Interviewer: The binder covers a patch of strands and adjoining loops, with exposed tryptophans, on a pyridoxamine 5'-phosphate oxidase family protein from a Gemmatimonadota bacterium.

The target sequence is: MPAAKGSVGGTTWQETAPPKDGPQMERIWAARTGDVTFRELSRDEIEAMLLRNRVGRLAFSLHDRVDMQPLHYIYERGWLYGRTSEGDKITALKHNQWVAFEVDEVTDLFDWRSIVIHGSFWIMHPLGSPRAGELWTKAAELVSKIVPGALTDTDPVAFRQTIFRIAVSDVRGREAKMKPVQRNDS

The starting minibinder, 68 residues long, is: HLQEFPKIRNRRNLNRVIALLRAYYAGGFEKDYEERYGKEAIEKALKELKEKYPEDYKKFMEIVERER

Predicted starting complex, target first:
Amino acid sequence: MPAAKGSVGGTTWQETAPPKDGPQMERIWAARTGDVTFRELSRDEIEAMLLRNRVGRLAFSLHDRVDMQPLHYIYERGWLYGRTSEGDKITALKHNQWVAFEVDEVTDLFDWRSIVIHGSFWIMHPLGSPRAGELWTKAAELVSKIVPGALTDTDPVAFRQTIFRIAVSDVRGREAKMKPVQRNDS
Amino acid sequence: HLQEFPKIRNRRNLNRVIALLRAYYAGGFEKDYEERYGKEAIEKALKELKEKYPEDYKKFMEIVERER
Repeated sequence: MPAAKGSVGGTTWQETAPPKDGPQMERIWAARTGDVTFRELSRDEIEAMLLRNRVGRLAFSLHDRVDMQPLHYIYERGWLYGRTSEGDKITALKHNQWVAFEVDEVTDLFDWRSIVIHGSFWIMHPLGSPRAGELWTKAAELVSKIVPGALTDTDPVAFRQTIFRIAVSDVRGREAKMKPVQRNDS
Repeated sequence: HLQEFPKIRNRRNLNRVIALLRAYYAGGFEKDYEERYGKEAIEKALKELKEKYPEDYKKFMEIVERER
């Protein structure tokens, strides 16, 4: 039980020698690399972060090519919803639906959080079954709230784009945080 | 033609199988799922989950019942 002191994460990662290029750079570097901690986020922290953010990066592949695009999203109960109008991306995702999605909050070099999701990409169709229609309508309402242009009655794009959602299979989150260097006057 | 359904070789693959089953049983993607993997793969995957991973199966069924 006590062997969970994090000897791998806490010991091997936090030592980076300061650059030797000058006294001012050394002081800046030292101040910014005090006690830096890295930890995994809990499930509750991940879910809260997914709920408060609206922008992430979708990673997908077509054959040997990997691509990444920023997208607006909304998270709800294990699903990520979004819209896209790109036919080539949709075609690629029909051939390989496995995707990654990243969401982050970055304040400073050592003050950030990042979540990586793996899941399967599904195009939502309004026709096909009564349940599919109900789910599509609910998704359309969700995604209409995240596009600022959708607040105008002249937003034609919202009604013509393909709505998708990602079924989340795996989620990992990480945090970097710098604690103030404690001064001991003894 | 049908794509090969993921095989359960580790926890990550199990989570992928569960997410696909959730899409089928609760997500409204029955036609897309059947076109991509075939209905036989669905029944086989659910049986394997129930028989080999009973704790995960129980959690999965709770999620599906809640989302229906």

How do they meet?

Designer: The binder's first two helices and their connecting loop lie across the target's Trp79, Trp98 and Trp122. Residues numbered above 68 are the target's, and the rest are the binder's unless I specify. All structures and binding effects here are computed, not measured. Each variant is compared with the baseline, the best design so far.

Interviewer: In helix 1, Arg22 hydrogen-bonds to the Arg77 backbone and rests on Trp79. In helix 2, Tyr37 hydrogen-bonds to Gln97. Is R22M with Y37F harmful or helpful?

Designer: Very harmful, the prediction says. No reliable binding position emerges. Both edits remove hydrogen-bonding groups, so either could be responsible.

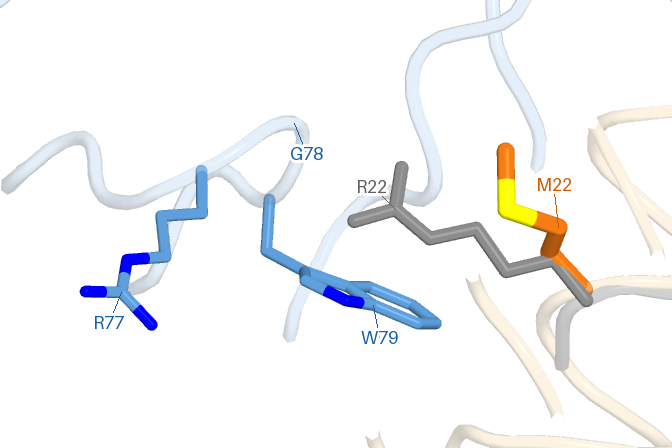
R22M overlaid on the earlier pose near Arg77, Gly78 and Trp79, with the old side chain gray, the new one orange and target residues blue. Dashes in these pictures mark polar contacts in a single prediction; the text goes by what most predictions agree on, which may be fewer bonds.

Interviewer: Arg36, in helix 2, bonds to the Lys94 backbone and lies against Gln97. What's the verdict on R36K?

Designer: Unfavourable, with much weaker predicted binding and no settled pose. Lysine keeps the charge, so arginine's reach and flat, hydrogen-bonding tip probably matter.

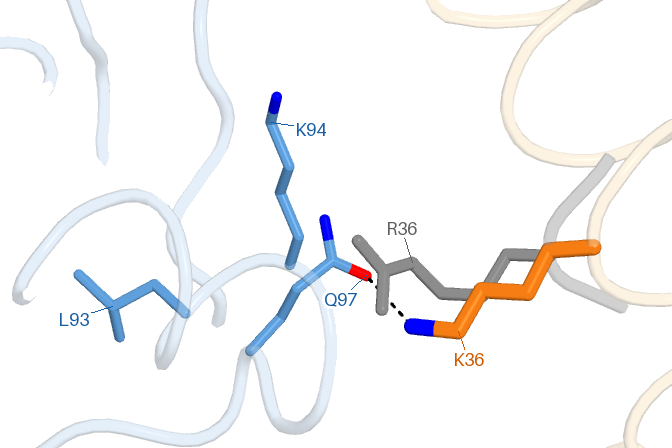
R36K beside the target's Leu93, Lys94 and Gln97.

Interviewer: Pro6, in a loop, touches Trp98. Leu20, in helix 1, touches Trp98 and Trp122. Phe29, in the connecting loop, contacts Trp79, Trp122, Met124 and Arg165. Would P6K, L20I and F29M leave binding unaffected?

Designer: No, modelled binding would drop. Lys6 makes no lasting contact, Ile20 keeps only Trp98, and Met29 keeps Trp122 and Arg165. Hydrogen bonds shift elsewhere, but thinner coverage of the tryptophans may explain the loss.

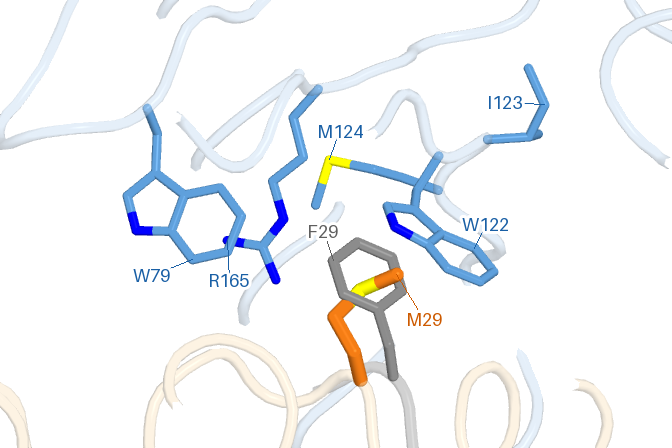
F29M among the target's Trp79, Trp122, Met124 and Arg165.

Interviewer: Ile63, in helix 4, has no stable contact with the target. What is the net effect of I63E?

Designer: A net gain in predicted binding, so I63E enters the baseline. Glu63 makes no stable contact either, which leaves the gain unexplained.

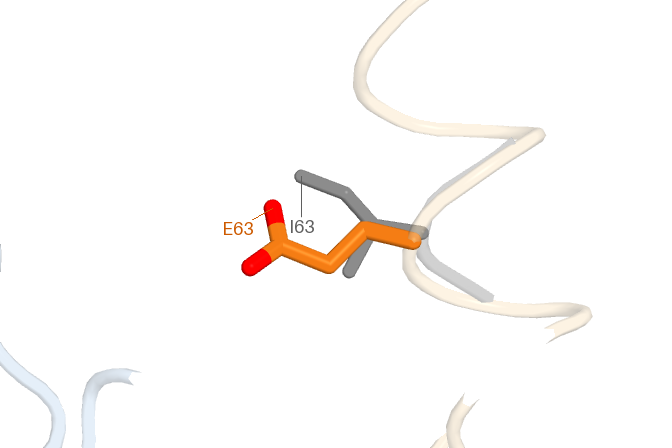
I63E, with no target residue close enough to show.

Interviewer: Arg22 holds Arg77 and Trp79, while the backbone of Gly27, in the connecting loop, bonds to Arg165. Does R22I with G27M enhance binding?

Designer: No, it sharply reduces predicted binding, and the pose becomes uncertain. Isoleucine cannot replace arginine's hydrogen bond, and methionine may strain a turn suited to glycine.

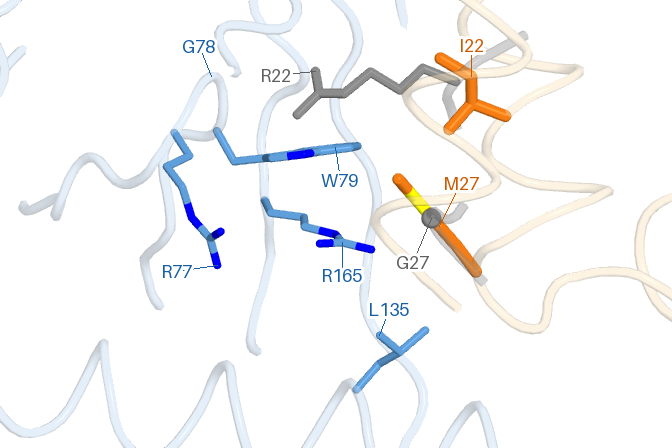
G27M and R22I near the target's Arg77, Trp79, Leu135 and Arg165.

Interviewer: Gly28, in that loop, grazes Arg131 and Leu135. Phe29 sits among Trp79, Trp122, Met124 and Arg165, and Tyr37 bonds to Gln97. Are G28S, F29Y and Y37L harmful or helpful?

Designer: Very harmful, apparently, with no dependable pose predicted. Leucine cannot make tyrosine's hydrogen bond, and the other edits may crowd the loop. Their shares can't be separated.

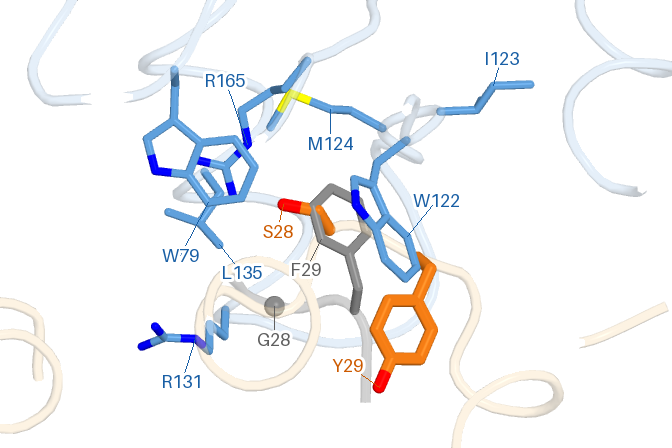
F29Y and G28S overlaid on the earlier pose near Trp122, Arg131, Leu135 and Arg165.

Interviewer: In helix 1, Ala19 touches Ser169 and Ala23 touches Trp122. What's the verdict on A19G with A23E?

Designer: Unfavourable: computed binding is far weaker, with no clear placement. Glycine tends to loosen helices, and glutamate probably pays a price for burying its charge against tryptophan.

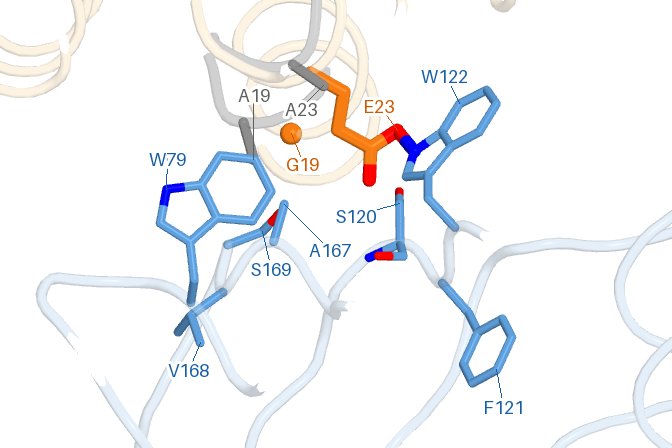
A23E and A19G facing the target's Trp79, Trp122, Ala167 and Ser169.

Interviewer: Gly27 bonds to Arg165, Asp32 in helix 2 touches Trp122, and Arg36 engages Lys94 and Gln97. Is it true that G27D, D32E and R36I would leave binding unaffected?

Designer: No, predicted binding would drop steeply, leaving no trustworthy pose. Losing Arg36 could suffice, given the lysine result, though the other edits may contribute.

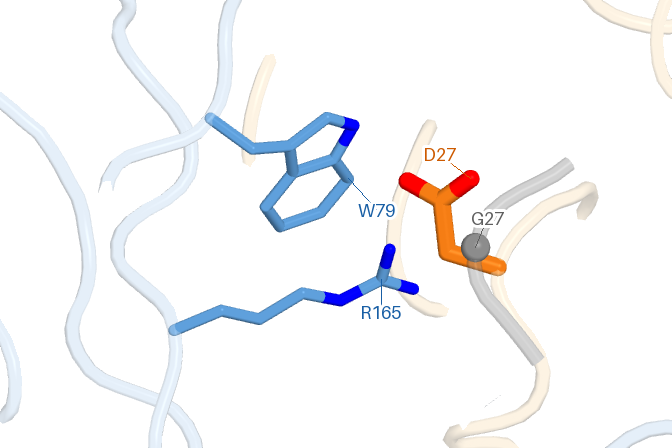
G27D near the target's Trp79 and Arg165.

Interviewer: Ala23 and Asp32 each touch only Trp122. What is the net effect of A23I with D32Q?

Designer: A net gain in modelled binding, and both join the baseline. Ile23 reaches Trp79, Trp122 and Ala167, apparently filling hydrophobic space that alanine leaves open. Gln32 keeps Trp122, adds His125 and bonds to the Ile123 backbone. Either edit could drive the gain, which comes despite losing the Gly27 bond and some packing by Pro6 and Phe29.

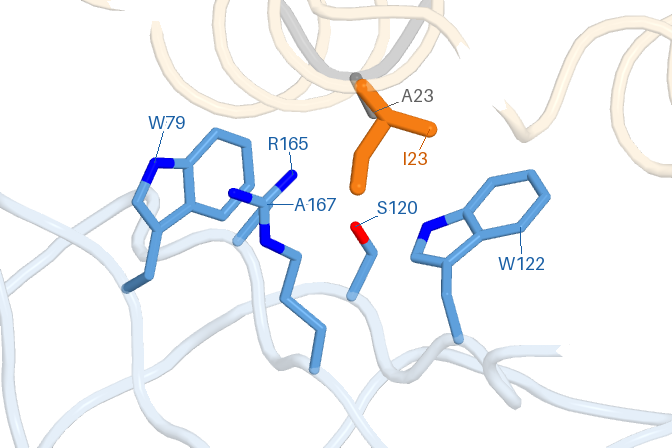
A23I among the target's Trp79, Trp122 and Ala167.

Interviewer: Arg22 now bonds to the Gly78 backbone and rests on Trp79. Arg36 touches Gln97, and Tyr37 bonds to Gln97 and touches Trp122. Does the R22L, R36N and Y37F variant enhance binding?

Designer: No, it greatly reduces expected binding, and no convincing pose remains. Stripping hydrogen-bonding groups from positions 22 and 37 while shortening 36 probably loosens both edges of the interface.

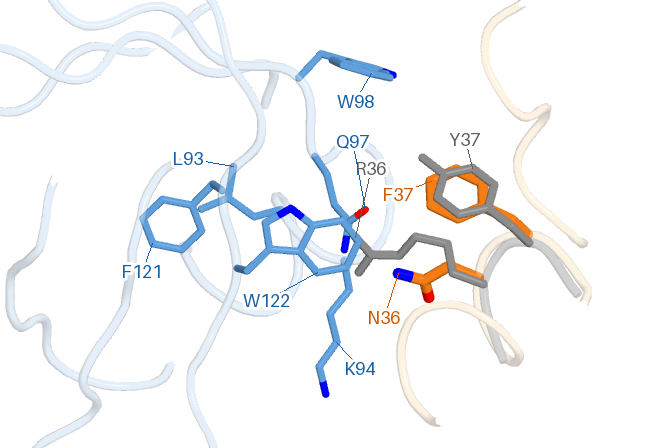
R36N and Y37F near the target's Lys94, Gln97 and Trp122.

Interviewer: Arg22 holds Gly78 and Trp79, whereas Lys59, in helix 4, has no persistent target contact. Is R22K with K59E harmful or helpful?

Designer: Very harmful, as modelled. Lys22 keeps Trp79 but lacks the Gly78 bond, Gln32 loses its Ile123 bond, and Tyr37 leaves Trp122. Those losses may matter, but Glu59, though still out of contact, can't be excluded.

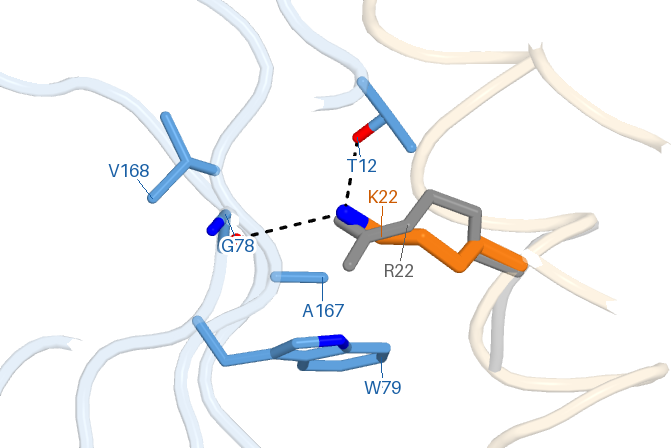
R22K near the target's Gly78 and Trp79, with the old binder overlaid on the new pose.

Interviewer: Gln32 touches Trp122 and His125 and bonds to Ile123. What's the verdict on Q32E together with R22K, again replacing the arginine at Gly78 and Trp79?

Designer: Unfavourable, with weaker predicted binding. This time Lys22 keeps both contacts, so lysine can make that bond. Glu32 retains only Trp122, plausibly because its charged tip cannot donate a hydrogen bond to a backbone carbonyl.

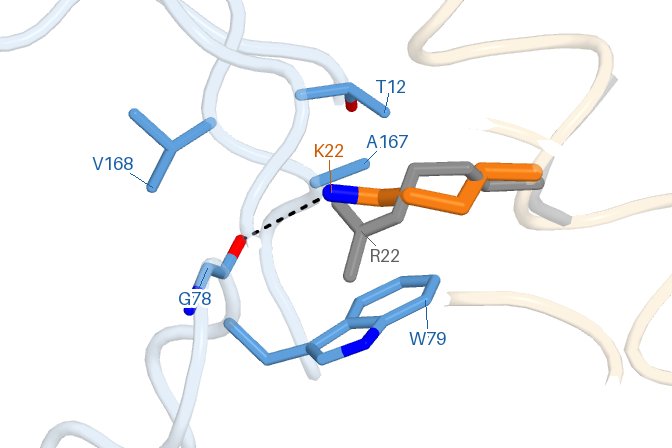
R22K beside the target's Gly78, Trp79 and Val168, with the old binder placed on the new pose.

Interviewer: Arg16, in helix 1, lies against Trp98. Would R16L leave binding unaffected?

Designer: No, computed binding would fall heavily, with no credible pose. Arginine may supply an attraction between its positive charge and the aromatic ring, which leucine cannot offer.

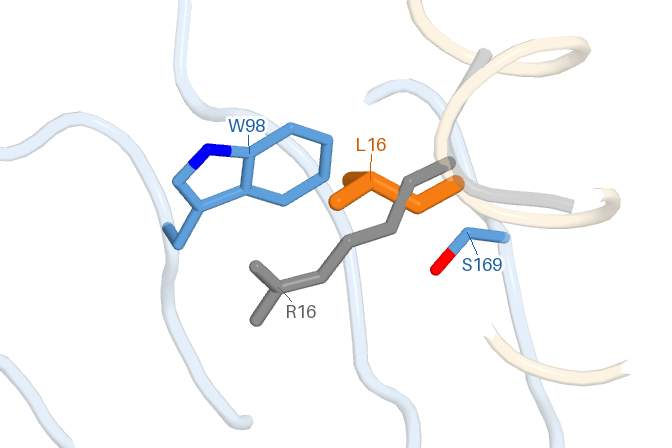
R16L overlaid on the earlier pose near Trp98 and Ser169.

Interviewer: Tyr57, in helix 4, makes no regular target contact. What is the net effect of Y57F?

Designer: Essentially no net effect is predicted, and the baseline keeps tyrosine. Phe57 also stays off the target, so the hydroxyl seems unimportant.

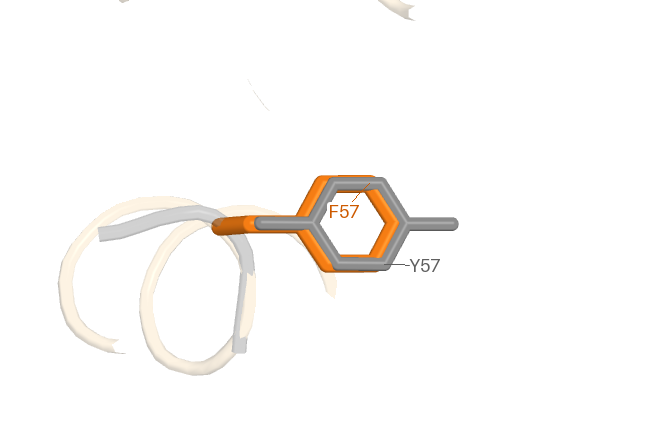
Y57F, with no target residue near enough to draw.

Interviewer: Tyr33, in helix 2, sits against Trp122. Does Y33Q enhance binding?

Designer: No, it greatly reduces predicted binding. Gln33 still touches Trp122, and some contacts form elsewhere, but Ala19 leaves Ala167, Tyr37 leaves Trp122 and Gln32 loses its bond. A polar amide probably covers tryptophan poorly.

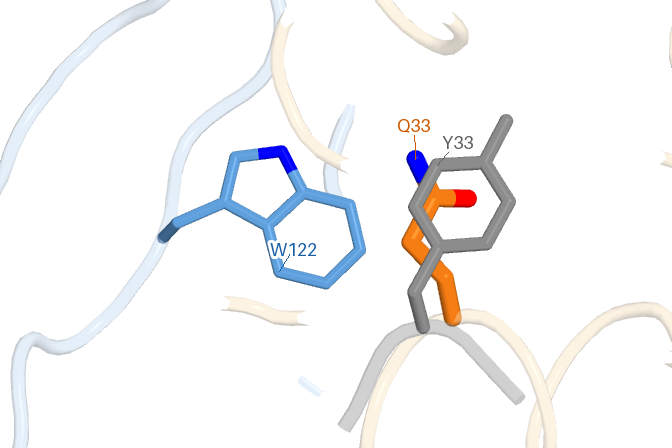
Y33Q against the target's Trp122.

Interviewer: Arg22 holds Gly78 and Trp79, and Ile23 nestles among Trp79, Trp122 and Ala167. Is R22Y with I23N harmful or helpful?

Designer: Very harmful in the prediction, which finds no secure pose. Asparagine puts a polar group in a greasy hollow, and tyrosine may be too rigid to replace arginine.

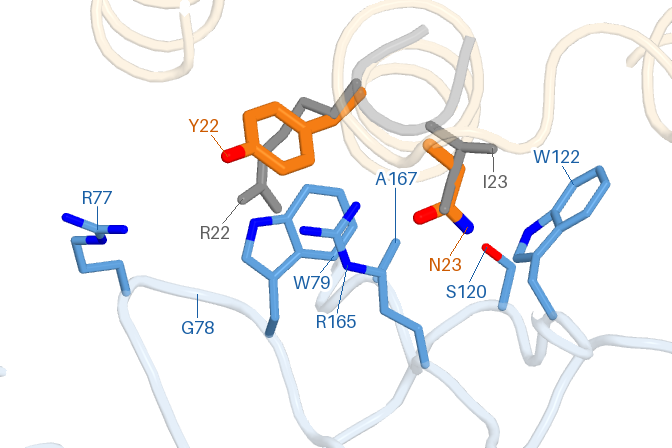
I23N and R22Y overlaid on the earlier pose near Gly78, Trp79, Trp122 and Ala167.

Interviewer: Ile23 fills that hollow, Phe29 now touches Trp122 and Met124, and Gln32 engages Trp122, Ile123 and His125. What's the verdict on I23V, F29Q and Q32E?

Designer: Unfavourable, with weaker modelled binding. The shorter Val23 misses Ala167, and Glu32 again keeps only Trp122. Gln29 touches Trp122 and bonds to Arg165 and the Ile123 backbone, seemingly without offsetting those losses.

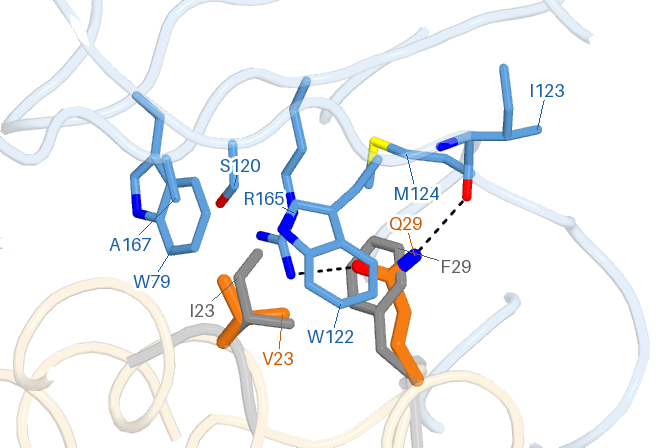
I23V and F29Q near the target's Trp79, Trp122, Ile123, Arg165 and Ala167.

Interviewer: Ile18, in helix 1, has no sustained target contact. Phe29 touches Trp122 and Met124, and Tyr33 touches Trp122. Is it true that I18V, F29N and Y33L would leave binding unaffected?

Designer: No, predicted binding would rise, and all three are kept. Asn29 bonds to Arg165 and the Ile123 backbone, Leu33 covers Trp122, and Val18 remains out of contact. Gly27 regains its Arg165 bond, although Gln32 loses its Ile123 bond and Tyr37 leaves Trp122. Better polar pairing beside a hydrophobic cover may explain the gain, but no edit is isolated.

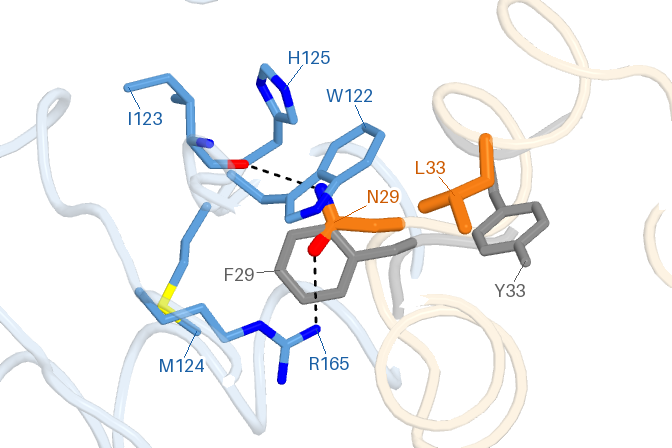
F29N and Y33L beside the target's Trp122, Ile123 and Arg165.

Interviewer: Which design is best overall?

Designer: That one, carrying I18V, A23I, F29N, D32Q, Y33L and I63E. It is predicted to bind far better than the start, with a confidently modelled interface.

Its sequence is: HLQEFPKIRNRRNLNRVVALLRIYYAGGNEKQLEERYGKEAIEKALKELKEKYPEDYKKFMEEVERER

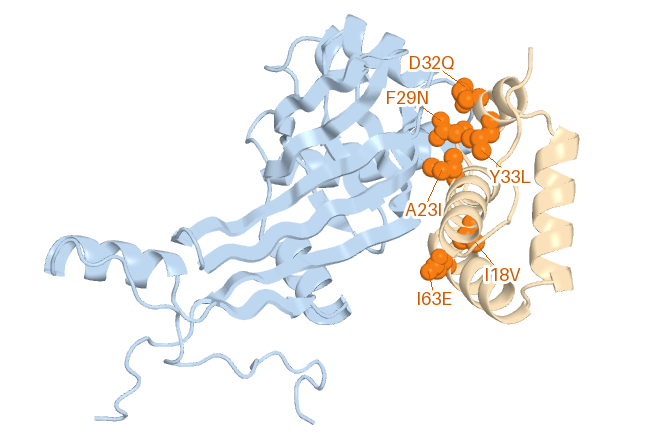
The final complex, with the target pale blue, the binder pale orange and side chains that differ from the start as orange spheres.

Interviewer: What does this target want from a binder?

Designer: The predictions favour a hydrophobic centre over its tryptophans: Leu20 across Trp98 and Trp122, Ile23 between Trp79 and Trp122, and a largely nonpolar residue such as Leu33 on Trp122. Around that, they favour Arg16 on Trp98, Arg22 at Trp79 and the neighbouring backbone, and Arg36 and Tyr37 at Gln97. The best design also has Asn15 bonding to Asp170, Gly27 and Asn29 bonding to Arg165, neutral Gln32 near His125, and Glu67 at Trp79 and Arg131.

They argue against replacing those three arginines, Tyr37 or the loop glycines, putting polar groups at 23 or 33, and using glutamate at 32. The evidence is firmest for Arg16, Arg36 and position 33, where single edits isolate the effect.